The target is a type II toxin-antitoxin system VapC family toxin from a candidate division NC10 bacterium.

Target sequence: MSVGEYVTDTQALLRYSGLSAGRLSPPARRIFRRCEEGRDNIIVPTIVAWETGLLAEDGAITLRPSFAQWWDTLASIPNYNIHPLDIEVVKAAYGLTILTDPSDRLIVATALALDLPLITADSRITDSGLVRVVW

Starting nanobody, numbered sequentially along the chain: QVQLQESGGGLVQSGGSLRLSCAASRNDFNFAEMGWYRQAPGNQRELVASIEFFGLKFYVDSVKGRFTISRDIAENTVYLQMNSLNPEDTAVYYCKGVQRPYGKEYDYWGKGTQVTVSS

The two are predicted to dock like this:
Amino acid sequence: MSVGEYVTDTQALLRYSGLSAGRLSPPARRIFRRCEEGRDNIIVPTIVAWETGLLAEDGAITLRPSFAQWWDTLASIPNYNIHPLDIEVVKAAYGLTILTDPSDRLIVATALALDLPLITADSRITDSGLVRVVW
Amino acid sequence: QVQLQESGGGLVQSGGSLRLSCAASRNDFNFAEMGWYRQAPGNQRELVASIEFFGLKFYVDSVKGRFTISRDIAENTVYLQMNSLNPEDTAVYYCKGVQRPYGKEYDYWGKGTQVTVSS
Repeated sequence: MSVGEYVTDTQALLRYSGLSAGRLSPPARRIFRRCEEGRDNIIVPTIVAWETGLLAEDGAITLRPSFAQWWDTLASIPNYNIHPLDIEVVKAAYGLTILTDPSDRLIVATALALDLPLITADSRITDSGLVRVVW
Repeated sequence: QVQLQESGGGLVQSGGSLRLSCAASRNDFNFAEMGWYRQAPGNQRELVASIEFFGLKFYVDSVKGRFTISRDIAENTVYLQMNSLNPEDTAVYYCKGVQRPYGKEYDYWGKGTQVTVSS
């Protein structure tokens, strides 16, 4: 079987890891499960890490034992890949003005730059038609 | 809602081994952290070992090298392998799951399983 590759948004990751209320859809949960089994890869945009930092500063989530340690642990897992905010992502983000949230724009741009589907429950992203969505 | 059920306790001779399991009643609901606690008669409940969702483990000093925590995310189950048991390990062992939505912490406890180590 081929290895699936998927970009995650912030809420999907937080729901999967027990840091946000709400549940993953069955397709999204299957992708994360396959990743834990070594069969799929999850691409985490660096802007997702930035967004979790802002949420932690606001008290909306808690990353234990620390923000840095939590992310170091995730980054050490072979099937999780943190994708940098590089010029190719910025070029893909340019002109995505229908997405008014800067983080959503950069998440979608990461998926576009990599030509990969995005795991998201966000109806604005889905309805935009900008990127292939799994939910 | 979600319930935690421990199993694998029992009576064992000093030097023996036991493997505890704790299964959640649902697998569409994940914990940010799971752990094992124990309580001997007359004592407060104390942490034994914990595992963060992505695998970072913690052990209290008294069990390091003897106990191993692990989890199966797909089955929403946490395990405690207990080797080289001694009578001081005798206690009721409790499974704990932790969820941290919106900066709050919600603890879910199992009902406990007795571990008795005879000399």

All structures and binding effects here are computer predictions, not measurements.

## Variant 1

Q: The binder's Asp28 forms a salt bridge with target Arg23, and its Phe31 grazes Ser17 and Gly18. Is tryptophan in place of Asp28, with tyrosine in place of Phe31, a gain, a loss or a wash?

A: A large predicted loss, so the starting design remains the parent. The variant cannot be placed reliably on the target. Tryptophan cannot keep the salt bridge, but either edit could be responsible.

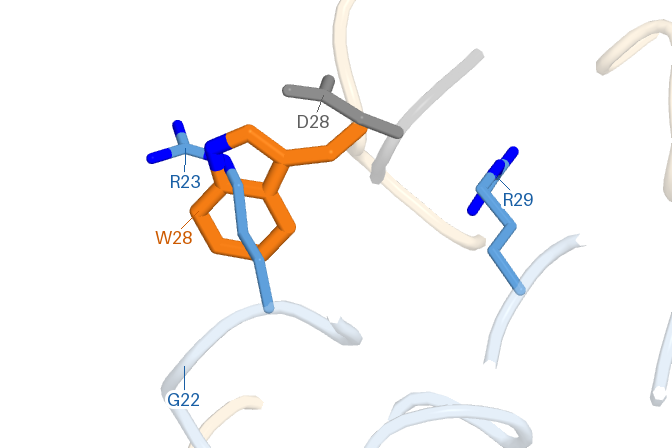
Tryptophan in place of Asp28, overlaid on the earlier pose near Arg23 and Arg29, with the old side chain gray, the new one orange and target residues blue. The close-ups each come from a single predicted structure, whose polar contacts are dashed; a bond that most other predictions lack is treated as absent in the text.

## Variant 2

Q: Gln99, in the binder's CDR3, lightly brushes target Gly18. Would arginine in place of Gln99 make the binder better?

A: Probably not; it looks worse and is dropped. No dependable binding position emerges, so contacts cannot explain the result.

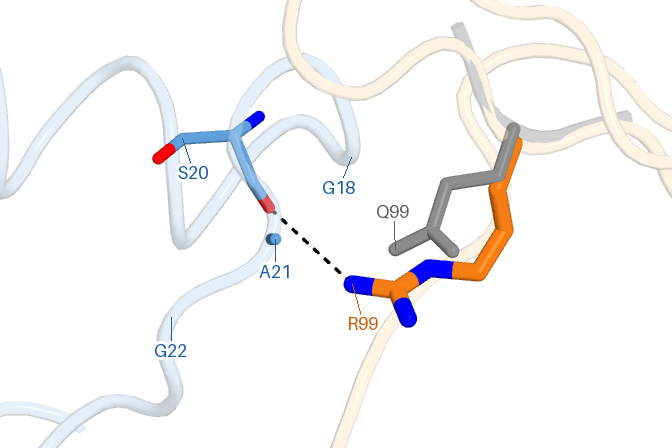
Arginine in place of Gln99, near target Gly18, Ser20 and Ala21.

## Variant 3

Q: The binder's Phe54, in CDR2, nestles among target Ser17, Trp70, Leu74, Ile77 and Tyr80, while Asp28 pairs with Arg23. Is binding gained or reduced with methionine in place of Phe54 and glutamate in place of Asp28?

A: Greatly reduced, by prediction, and the parent stands. The binding arrangement becomes uncertain. Flexible methionine may fill the largely hydrophobic pocket less well than a ring, or glutamate's extra length may misplace its charge.

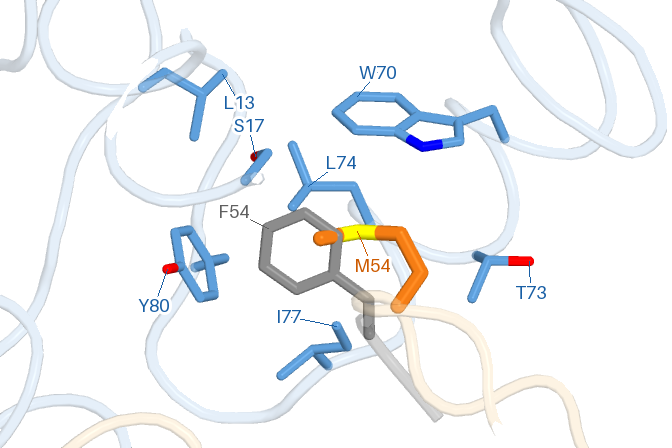
Methionine in place of Phe54, among target Trp70, Leu74, Ile77 and Tyr80.

## Variant 4

Q: In CDR3, Arg100 makes a backbone hydrogen bond with target Gly18 and lies against the similarly charged Arg64. Pro101 rests on the target's Ser20 and Ala21. Is the interaction likely to be reinforced by threonine in place of Arg100 and alanine in place of Pro101?

A: Yes, likely reinforced a great deal, and this variant becomes the parent. Thr100 keeps the Gly18 bond, adds a backbone bond to Ser20 and contacts Leu19, as does the binder's Ala32. Ala101 still meets Ala21, though the binder's Tyr102 loses its backbone bond to Ala60. Less charge repulsion and a closer backbone fit may both help, but this variant cannot apportion the credit.

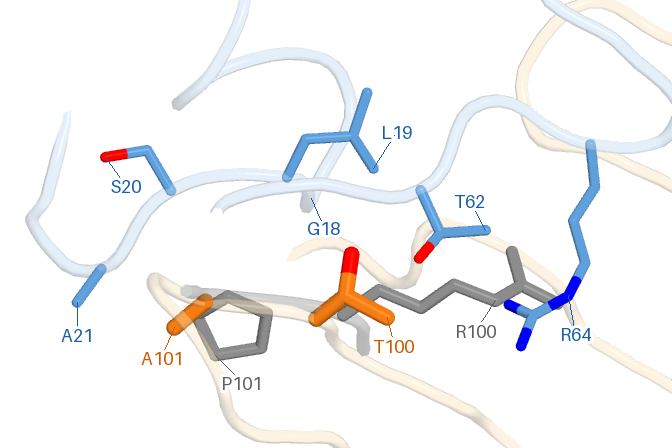
Threonine in place of Arg100 and alanine in place of Pro101, beside target Gly18 through Ala21 and Arg64.

## Variant 5

Q: Gly55, in CDR2, just reaches target Thr73. Were the binder to carry glutamate in place of Gly55, how would it fare against the parent?

A: Likely far worse, so it is discarded. Glu55 finds no lasting partner, and the binder's Gln99 loses its contact with Gly18. Glycine may allow a backbone turn beside Phe54 that other residues resist.

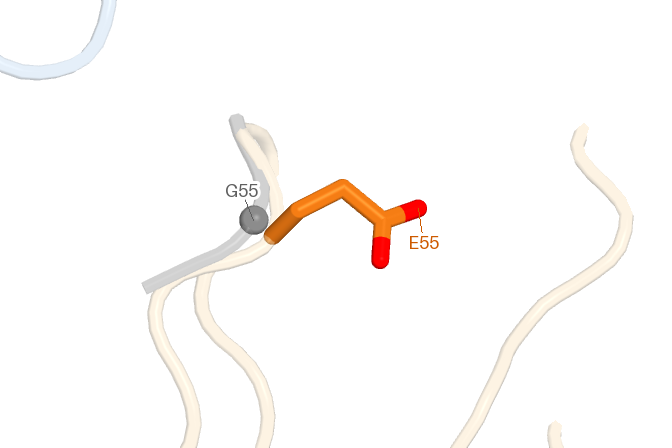
Glutamate in place of Gly55, with no target residue close enough to draw.

## Variant 6

Q: The binder's Asn30 hydrogen-bonds to the backbone of target Tyr16, and its Glu52 skims Arg64. Gain, loss or wash for aspartate in place of both Asn30 and Glu52?

A: A large computed loss, and neither edit is kept. The complex cannot be modelled with confidence. Aspartate lacks asparagine's hydrogen-bond donor and has less reach than glutamate, so either change might matter.

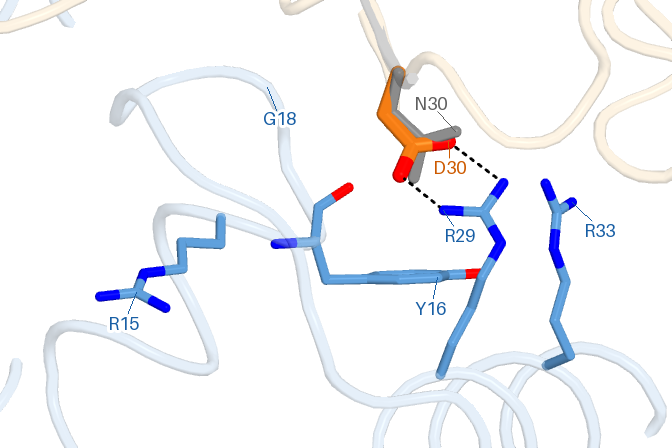
Aspartate in place of Asn30, near target Tyr16, Arg29 and Arg33.

## Variant 7

Q: The parent's Asn30 bonds to the target's Tyr16 backbone, and its Gly55 sits at the edge of Thr73. Would proline in place of Asn30 and leucine in place of Gly55 make the binder better?

A: Probably not; it looks far worse and is set aside. No convincing placement is found. Proline cannot donate a hydrogen bond, and both edits restrict the backbone, possibly distorting two loops at once.

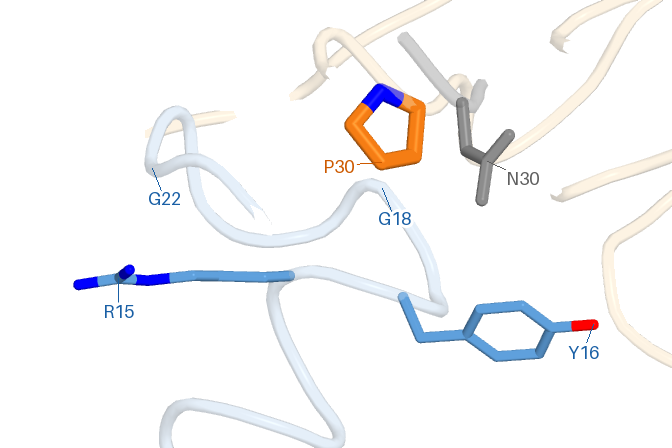
Proline in place of Asn30, near target Arg15, Tyr16 and Gly18.

## Variant 8

Q: With Thr100 and Ala101 in the parent, its Gln99 rests against target Gly18. Is binding gained or reduced with arginine in place of Gln99?

A: Gained, in the prediction, and Arg99 joins the parent. It makes only glancing contacts with Gly18, Ser20 and Ala21, which do not explain the improvement. The same edit looked harmful next to Arg100 and Pro101, so context matters; perhaps the loop accommodates one arginine better than two adjacent ones.

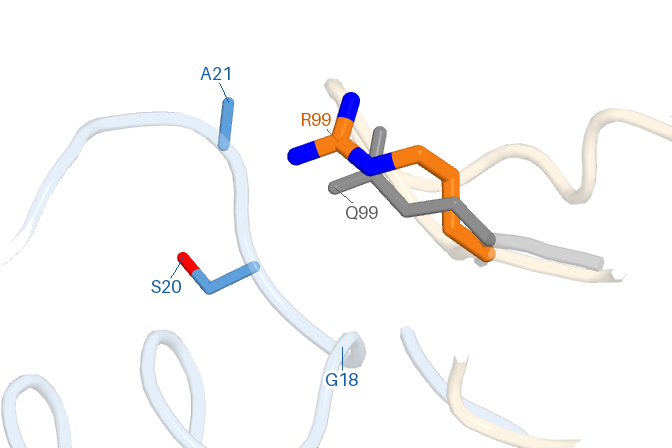
Arginine in place of Gln99, beside target Gly18, Ser20 and Ala21.

## Variant 9

Q: In CDR3, Tyr102 leans on target Ala21, while Lys104 has no consistent partner. Is the interaction likely to be reinforced by arginine in place of Tyr102 and alanine in place of Lys104?

A: No, likely undermined, and the parent is retained. Arg102 only grazes Ala60, and Ala104 stays unengaged. The binder's Glu33 gains a salt bridge with Arg64, but Thr100 loses its bond to Ser20. The pair may loosen CDR3's fit.

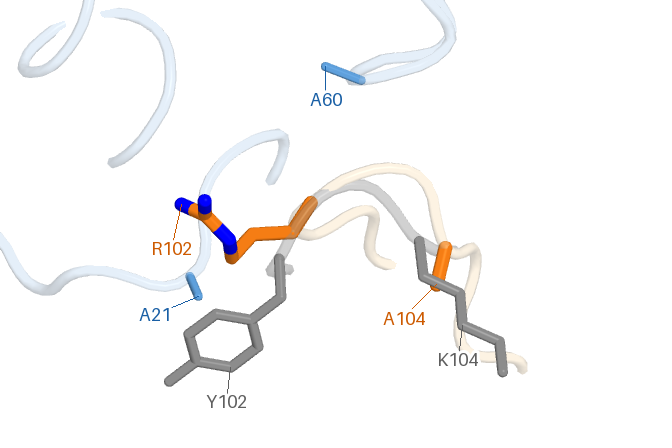
Arginine in place of Tyr102 and alanine in place of Lys104, with target Ala21 and Ala60.

## Variant 10

Q: In the present parent, Glu52 of CDR2 lies against target Trp70 and hydrogen-bonds to it. How would a binder with glycine in place of Glu52 fare?

A: Likely far worse than the parent, which stays. Gly52 holds no stable contact, and the binder's Thr100 loses its Ser20 bond. Glutamate probably supplies both the reach and the acceptor needed for tryptophan's ring NH.

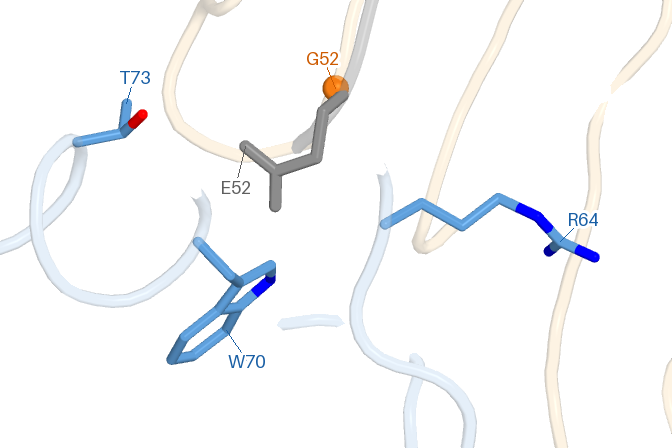
Glycine in place of Glu52, near target Arg64, Trp70 and Thr73.

## Variant 11

Q: The binder's Thr100 makes backbone bonds with target Gly18 and Ser20 and sits against Leu19 and Ile61. Is arginine in place of Thr100 a gain, a loss or a wash?

A: A large predicted loss, so threonine stays. Arg100 keeps Gly18 and Leu19 but trades Ser20 and Ile61 for Thr62 and the positively charged Arg64. A backbone bond from the binder's Gly103 to Ala60 does not compensate. This single reversal isolates threonine's advantage here, probably a compact fit without charge repulsion.

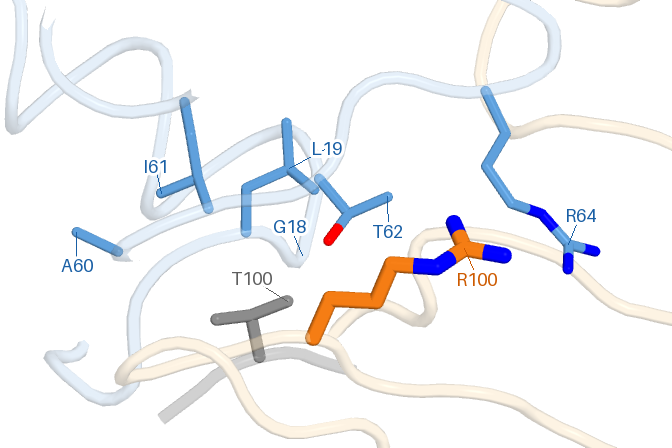
Arginine in place of Thr100, among target Leu19, Ile61, Thr62 and Arg64.

## Variant 12

Q: Phe31, in CDR1, only skims target Ser17 and Gly18. Would tryptophan in place of Phe31 make the binder better?

A: Probably not; it looks much worse and is dropped. Trp31 makes the same faint contacts. The binder's Glu33 pairs with Arg64, but Thr100 loses Ile61 and Ala101 loses Ala21. The bigger ring may disturb the nanobody's own loops, shifting CDR3.

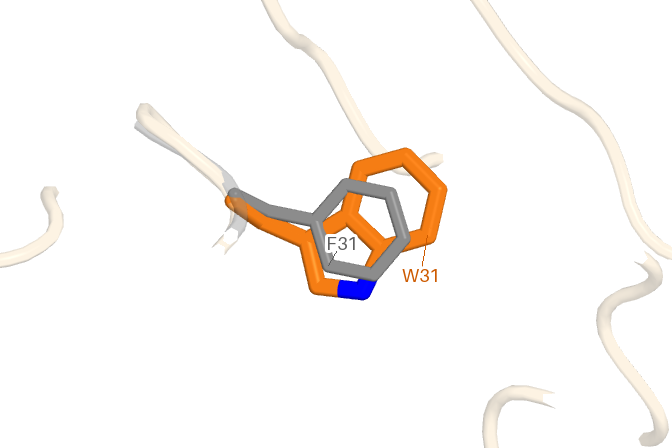
Tryptophan in place of Phe31, with no target residue near enough to show.

## Variant 13

Q: The binder's Glu52 bonds to target Trp70, and its Glu105 forms a salt bridge with Arg64. Is binding gained or reduced with phenylalanine in place of Glu52 and threonine in place of Glu105?

A: Predicted to be reduced, leaving the parent in place. Phe52 settles against Arg64 and Pro65, and Thr105 has no regular partner. The binder's Glu33 takes over the salt bridge, while Thr100 loses Ser20 and Ile61. The new contacts apparently fall short of replacing the old.

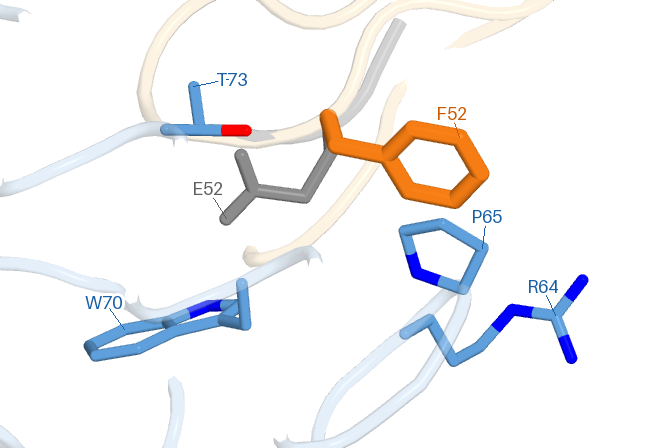
Phenylalanine in place of Glu52, near target Arg64, Pro65 and Trp70.

## Variant 14

Q: The binder's Arg26 sits near the similarly charged target Arg23, and its Phe54 fills the pocket by Trp70. Is the interaction likely to be reinforced by tyrosine in place of Arg26 and leucine in place of Phe54?

A: No, likely badly undermined, and both are discarded. The modelled placement is unreliable. Any relief of repulsion may be outweighed by losing the Phe54 ring, though neither edit is tested alone.

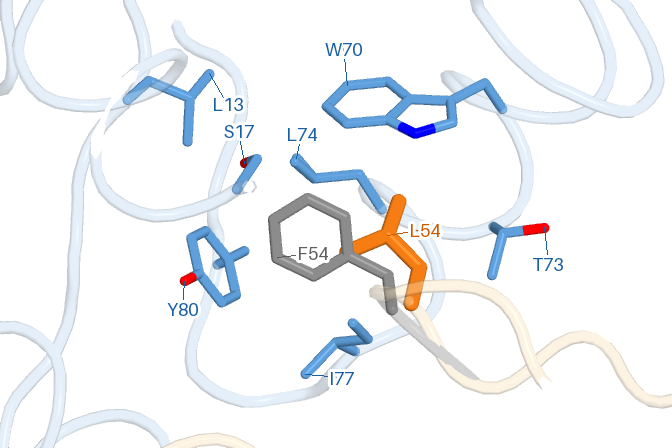
Leucine in place of Phe54, among target Trp70, Leu74, Ile77 and Tyr80.

## Variant 15

Q: The binder's Phe29 brushes the target's Arg29, and its Glu52 bonds to Trp70. With serine in place of Phe29 and valine in place of Glu52, how would it fare?

A: Likely far worse than the parent, which is kept. Ser29 grazes Arg23, and Val52 scarcely reaches Arg64 and Trp70. The binder gains contacts from Glu33 to Arg64 and Leu56 to Thr73, but Ala32 loses Gly18, Thr100 loses Ser20 and Ala101 loses Ala21. The missing Trp70 bond is again a suspect, though Phe29 may also support CDR1.

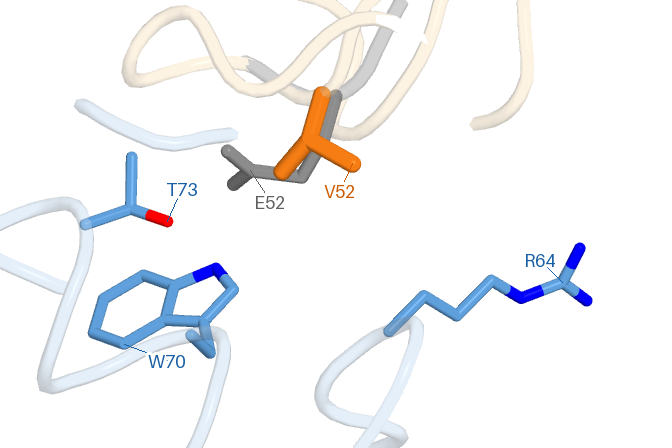
Valine in place of Glu52, near target Arg64, Trp70 and Thr73.

## Variant 16

Q: The binder's Asn30 bonds to the backbone of target Tyr16, and its Leu56 covers Pro65 and Gln69. Gain, loss or wash for aspartate in place of both Asn30 and Leu56?

A: A predicted loss, so neither is carried forward. Asp30 swaps the Tyr16 bond for a salt bridge with target Arg29, Asp56 retains only Pro65, and Thr100 loses its Ser20 bond. An exposed charge pair may be poor compensation for lost hydrogen bonds and nonpolar contact.

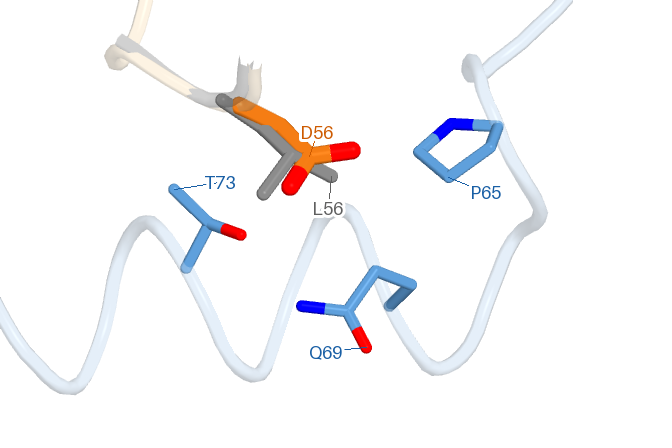
Aspartate in place of Leu56, near target Pro65, Gln69 and Thr73.

## Variant 17

Q: Ala32, in CDR1, fits against target Gly18 and Leu19. Would tryptophan in place of Ala32 make the binder better?

A: Probably not; it looks far worse and is not kept. No trustworthy binding position emerges. There is probably too little room for a large ring so near the target's backbone.

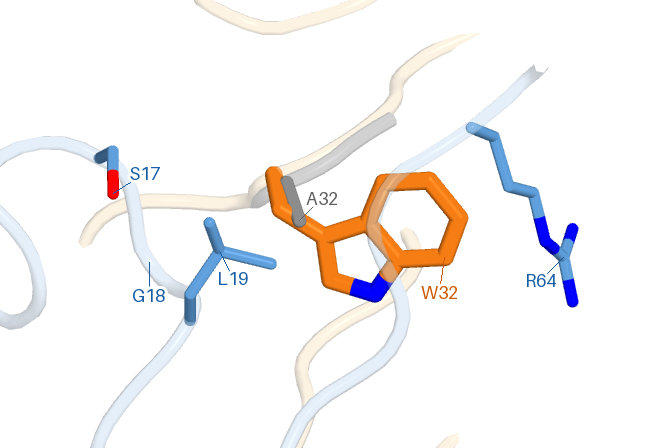
Tryptophan in place of Ala32, beside target Ser17, Gly18, Leu19 and Arg64.

## What the target wants

The best design is variant 8, carrying Arg99, Thr100 and Ala101. It is predicted to bind far better than the starting nanobody, with moderate confidence in the modelled interface.

Final sequence: QVQLQESGGGLVQSGGSLRLSCAASRNDFNFAEMGWYRQAPGNQRELVASIEFFGLKFYVDSVKGRFTISRDIAENTVYLQMNSLNPEDTAVYYCKGVRTAYGKEYDYWGKGTQVTVSS

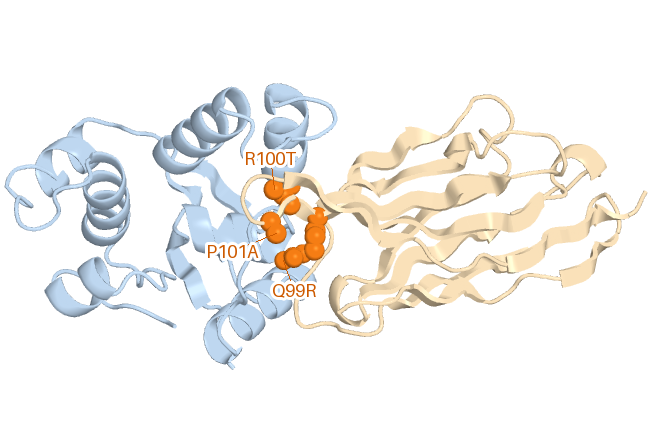
The whole final complex, with the target pale blue, the binder pale orange and side chains that differ from the start as orange spheres.

The predictions favor a close fit along the target's Gly18 to Ala21 loop. Single edits support compact, uncharged threonine over arginine at binder position 100 and small alanine over tryptophan at 32. Arg99 is favored alongside Thr100 and Ala101, while Ala101's own contribution remains unknown.

In CDR2, the predictions favor Glu52 as a hydrogen-bond partner for target Trp70, and glycine at 55. The binder's Phe54 fills the hydrophobic pocket, Leu56 covers Pro65 and Gln69, Asn30 bonds to Tyr16, and Tyr102 rests on Ala21. Its acidic Asp28 and Glu105 meet target Arg23 and Arg64. These six look worth keeping, though they were changed only in pairs. The binder's Phe53, against Tyr16 and Ser17, is untested.

The predictions argue against tryptophan at binder position 31 or 32, a positive charge at 100 facing target Arg64, and trading established contacts for a new salt bridge. They also discourage edits that cost Thr100 its backbone bond to target Ser20, a recurring feature of the variants predicted to bind less well.